Designing a minibinder for an F-box associated domain

How does a small protein grip a surface that mixes greasy side chains, charged groups and exposed backbone? This site, built from strands and loops, has all of these, and any polar group buried there needs a partner to replace the water it loses. The target is an F-box associated domain-containing protein from the IRL clade.

Target sequence: MNASDNPRIGSLFNGAIHWLAFRCDIPMNVIVAFDLTERKVLEMSLPDDFAYNDPYYCDLWVFGEFLSLWSMGNDTVEIWVMKEYKVHSSWTITLVLPIDGISTQYFSPICCTNSGDIIGTDGSSGLVKYDDKGKFLDHRSYGNDERGSQVVMYVESLLSLPVVDSVQS

Starting binder, 79 residues: MKKAEELLKKISEIAKQKMNKEKIKELKQLLIELSKEYKKNGIDNFIYKIQKDDKPKGKHRTLYIYIIDGKLYAPLYQN

This is the structural model for those sequences.
């Protein structure tokens, strides 16, 4: 049995793994980062106007050369990027993707092509593609395993090990 | 630490249920109380795993509550 039964949520960027968490003492949602070289935990604030939700409707990802956030609203997905890493004021909305034409009313980015196209899941059996300006390009249905299973990050290993995964594991 | 264990049991029970606005509010309040309890006892590093309900074909979610450098973290919660 491997960790694939537990969702692994984390975005590797600039030598650190980033994920979203609720910090209970303030209380508010934050970005947590584990620096793989210094083996230290850092914390960053979400953008001031970021509409955070259930992890199914928002998450971190890497968009091109930027640490990025996506958040789903009623008819759109907003894409934020941190223009300068670790500079809070550099968070900006770069794209607003219309999803009202997607039959599932869902879009979660997966990756960015070399040409800047955005590919993501419609939450079911389909993939959706937008260009780098947020224009809908394509929606293709693929009849494979689309259980919609979530991978939850296995934080226990981060706390129990002096984790620089490329060195220790 | 007995109070923290009682809070964890309550949090775990609610977190395994189907979520609604009332349960999310209750979870947040219990998590805030748990944070105060661990801070009072000086707990700097901790992890607690919650296995959320079995779905068809063995699907499930694992949720983590953890303390790093005295700060308690939990999964995201919607308003």

The binder lays its third strand along target F22 to C24, with support from its second helix and second strand. Every structure and outcome here comes from computation, with nothing measured in an assay. Each variant is made from, and compared with, the best design so far, called the incumbent. All swaps are in the binder.

1. Binder R61, on the second strand, has no steady contact with the target. Does R61->Y strengthen or weaken the predicted complex? It weakens it. The variant cannot be placed on the target with confidence, so contacts offer no explanation. The starting design remains the incumbent.

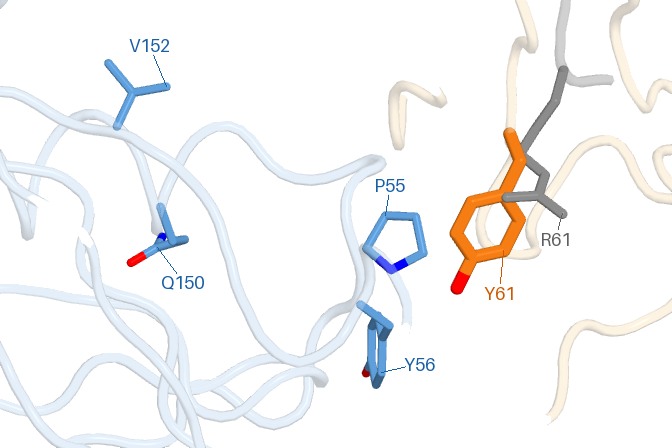
R61->Y near target P55, Y56, Q150 and V152, with the old side chain gray, the new one orange and target residues blue. In every panel, a dashed line is a polar contact in that particular model; the description keeps to bonds found in a majority of the models.

2. Binder L72, on the third strand, rests against target C24 and shares a backbone hydrogen bond with it. Does predicted binding rise after L72->M? Yes, it rises, and this variant becomes the incumbent. M72 keeps both interactions while the binder shifts its position. Methionine is nonpolar but unbranched, which may let it settle more easily around the cysteine.

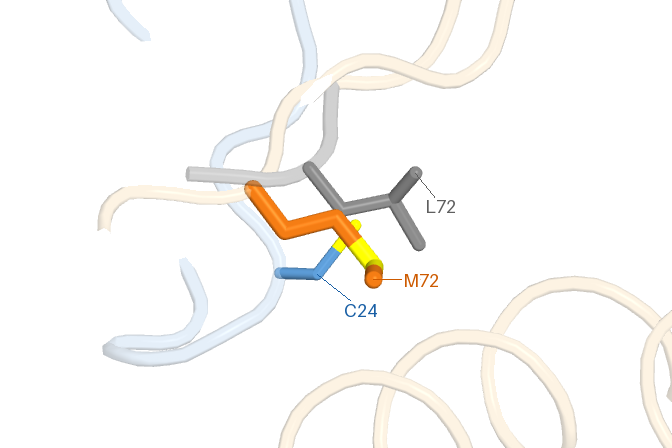
L72->M beside target C24.

3. In the incumbent, binder R61 just grazes target D5. Does R61->L hurt modelled binding? Yes, it does, and R61 stays. The leucine finds no lasting partner, although the binder moves and its Q78 comes to rest on target D54. Losing a positive charge near D5 might matter, but so faint a contact explains little.

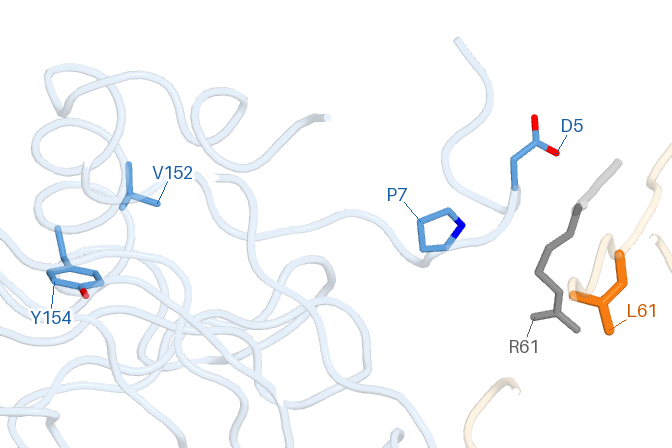
R61->L with target D5, P7, V152 and Y154.

4. Binder S35, on the second helix, sits against target C24 and D25, while Y64, on the second strand, brushes target E156. Is S35->T + Y64->L expected to bind better or worse than the incumbent? Far worse, so both swaps are dropped. No reliable arrangement of the complex emerges. Threonine's added methyl could crowd C24, or the lost ring could unsettle the binder's sheet, but the two effects cannot be separated.

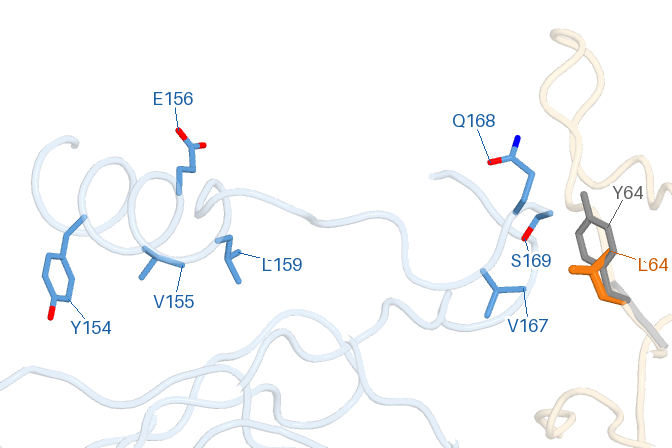
Y64->L with target Y154, V155, E156 and L159.

5. On the third strand, binder A74 makes a backbone hydrogen bond with target F22, and L76 nestles among target L20, A21, F22, N29, Y52 and P55. Does A74->P + L76->M strengthen or weaken the modelled complex? It weakens it greatly, and neither swap is kept. The binder's placement becomes uncertain. Proline has no backbone NH and could disrupt the strand pairing, though the methionine may share the blame.

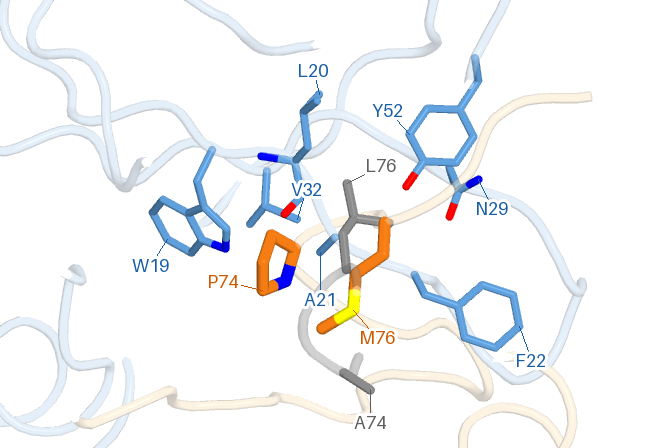
A74->P + L76->M laid onto the earlier pose, with target W19, L20, A21, F22 and N29.

6. Binder M72 lies against target C24, backbone bonded to backbone. Does computed binding rise after M72->Q? No, it falls sharply, and methionine stays. No convincing docked position is found. Glutamine has about the same length as methionine, which suggests that its polar amide is a poor match for this spot.

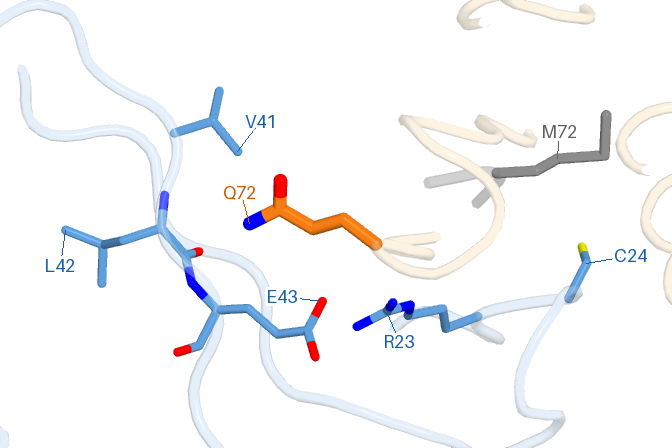
M72->Q laid onto the earlier pose, with target R23, C24, V41 and E43.

7. Binder Q78, at the end of the third strand, only skims target S4, D54 and P55. Does Q78->D hurt predicted binding? No, it is essentially unchanged, and the incumbent stands. The binder shifts and the aspartate holds no steady contact, so the glutamine was probably contributing little.

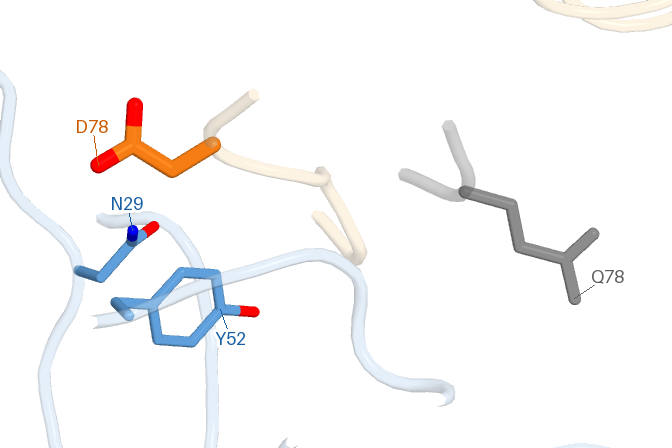
Q78->D with target N29 and Y52, the old binder laid onto the new pose.

8. Binder K28, on the second helix, leans on target F22, and R61 still grazes target D5. Should we expect K28->R + R61->V to bind better or worse? Better, and both swaps carry forward. In a shifted pose, R28 keeps the F22 contact and adds a hydrogen bond to target N29. V61 presses against D5, and binder N79 gains a backbone hydrogen bond to target D54. Arginine's reach and valine's liking for strands may each help, but neither swap is tested alone.

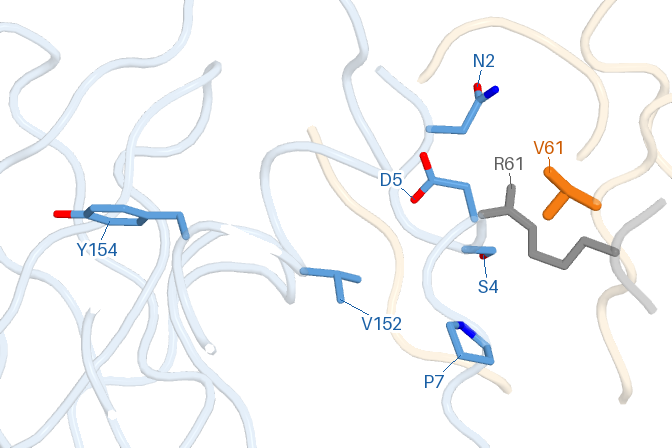
R61->V with target S4, D5, P7, V152 and Y154.

9. Binder S35 sits close against target C24 and D25. Does S35->F strengthen or weaken the predicted complex? It weakens it severely, so serine stays. The variant has no dependable pose. A phenyl ring is probably too large for the gap between the helix and this target loop.

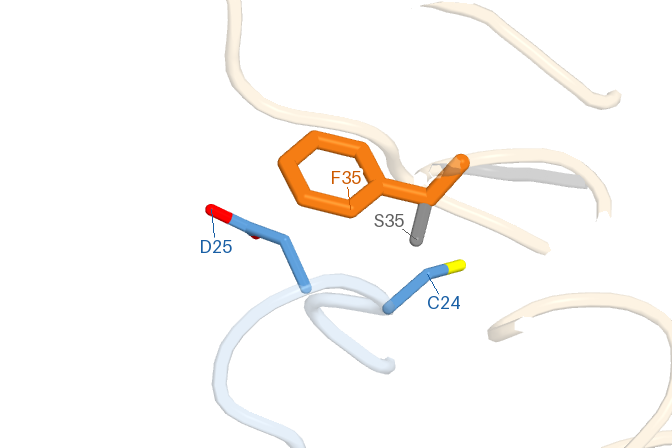
S35->F laid onto the earlier pose, with target C24 and D25.

10. The binder's own D54, in a loop, has no steady target contact, while M72 pairs with and rests on target C24. Does modelled binding rise after D54->E + M72->E? No, it falls a long way, and both swaps are discarded. The complex can no longer be modelled with confidence. Given the glutamine result, a charge at position 72 is the likelier cause, though this variant does not isolate it.

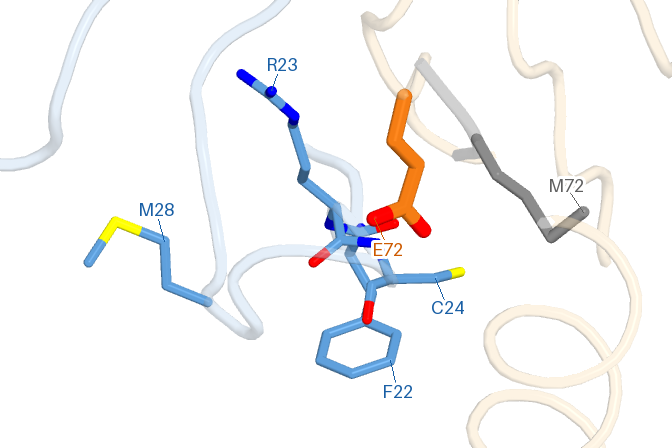
M72->E laid onto the earlier pose, with target F22, R23, C24 and M28.

11. Binder M72 still holds its side-chain and backbone contacts with target C24. Does M72->F hurt computed binding? Yes, it does, and methionine is retained. F72 keeps those contacts and adds packing and a backbone hydrogen bond with target D25, while binder I32 reaches target F22. But the binder moves, parting V61 from target D5 and N79 from target D54. The rigid ring may win local contacts at the expense of the overall fit.

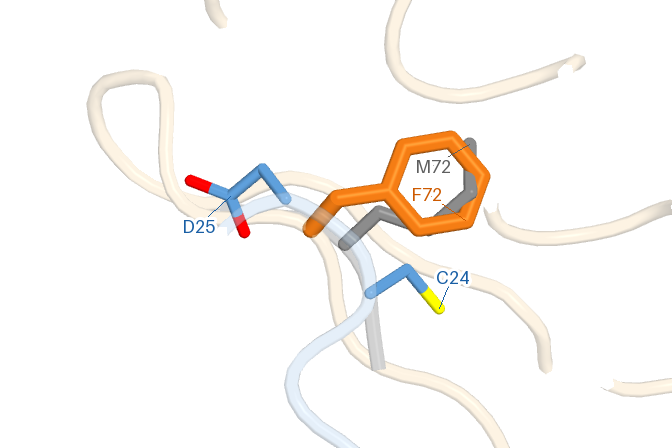
M72->F beside target C24 and D25.

12. Binder P75, within the third strand, makes only glancing contact with target F22. Is P75->T predicted to bind better or worse than the incumbent? Better, and it takes over. T75 hydrogen bonds to the backbone of target L20. As the pose adjusts, binder I32 meets target F22, while binder S35, V61 and L76 lose their packing on target D25, D5 and L20 respectively. Threonine suits strands and offers a hydroxyl that proline lacks, which plausibly outweighs those losses.

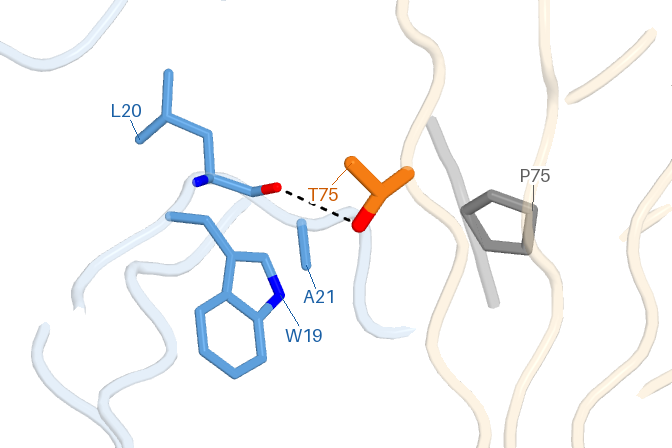
P75->T with target W19, L20 and A21.

13. Binder Q78 now lightly touches target Y56. Does Q78->P strengthen or weaken the modelled complex? It strengthens it, and the proline is kept. P78 lies against target P55 and Y56, and binder N79 gains a backbone hydrogen bond to Y56. The nonpolar ring probably suits these ring-shaped neighbours and may also steady the binder's tail.

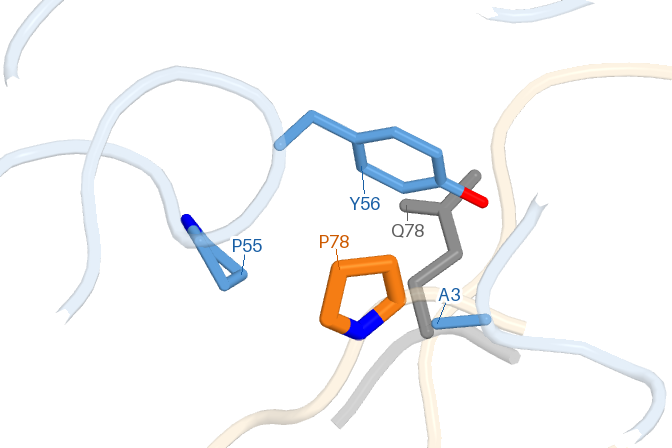
Q78->P with target A3, P55 and Y56.

14. Binder S35 now rests on target C24 alone. Does predicted binding rise after S35->A? No, it stays flat, and the incumbent keeps its serine. Alanine makes the same contact, suggesting that small size matters here more than the hydroxyl.

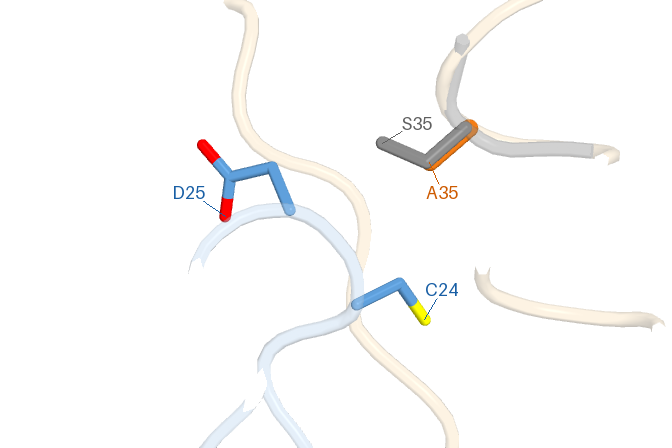
S35->A beside target C24 and D25.

15. Binder N79, the terminal residue, has a backbone hydrogen bond to target Y56. Does N79->T hurt expected binding? No, it is about the same, and asparagine stays. T79 merely brushes Y56, so the lost bond apparently counts for little.

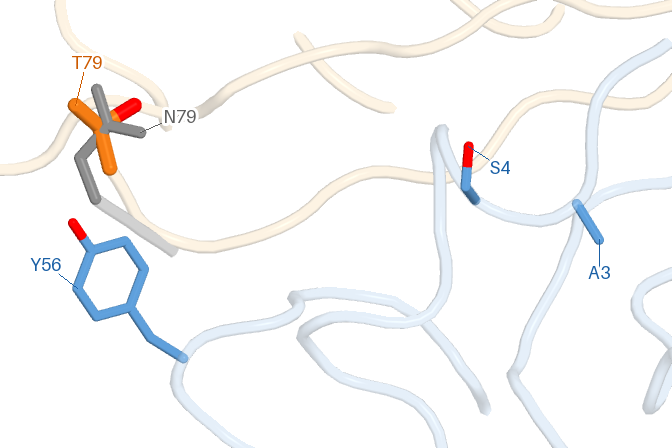
N79->T with target A3, S4 and Y56.

The best design overall is variant 13, which carries K28->R + R61->V + L72->M + P75->T + Q78->P. Its interface is modelled with confidence, and it is predicted to bind far better than the start.

Final binder: MKKAEELLKKISEIAKQKMNKEKIKELRQLLIELSKEYKKNGIDNFIYKIQKDDKPKGKHVTLYIYIIDGKMYATLYPN

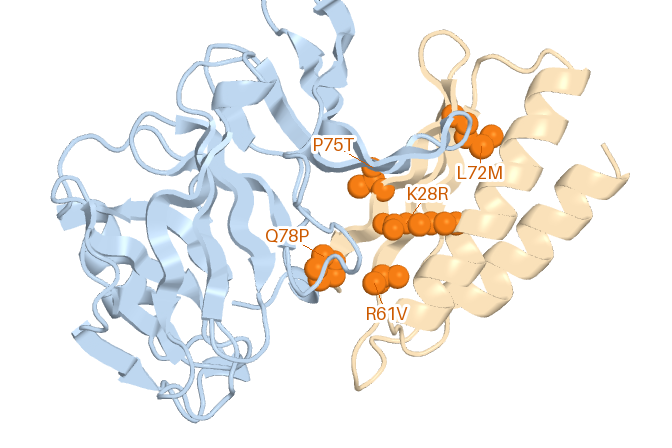
The final complex, with the target pale blue, the binder pale orange and side chains that differ from the start as orange spheres.

What does this target want from a binder? The predictions favor a strand whose backbone pairs with target C24 and F22 through binder positions 72 and 74. Position 72 does best with a flexible nonpolar side chain, methionine. Threonine at 75 bonds to the backbone of target L20, and proline at 78 covers target P55 and Y56, with binder L76 also on P55. Binder Y73, never varied, spans target A21, R23, V30 and V32 and hydrogen bonds to E43. From the neighbouring strand, binder Y66 bonds to target W19 and I68 rests on V41.

On the helix, the models favor a small residue, serine or alanine, at 35. Binder R28, L31 and I32 gather around target F22, with R28 also bonding to target N29 and the backbone of Y52, although its benefit is seen only together with V61. Binder loop residue K59 adds a salt bridge to target D54.

The predictions argue against polar, charged or aromatic side chains at 72, bulk at 35, and tyrosine or leucine at 61. Proline is favored at 78, near the tail, but loses to threonine at 75 and is suspect at 74, where the backbone must pair with the target.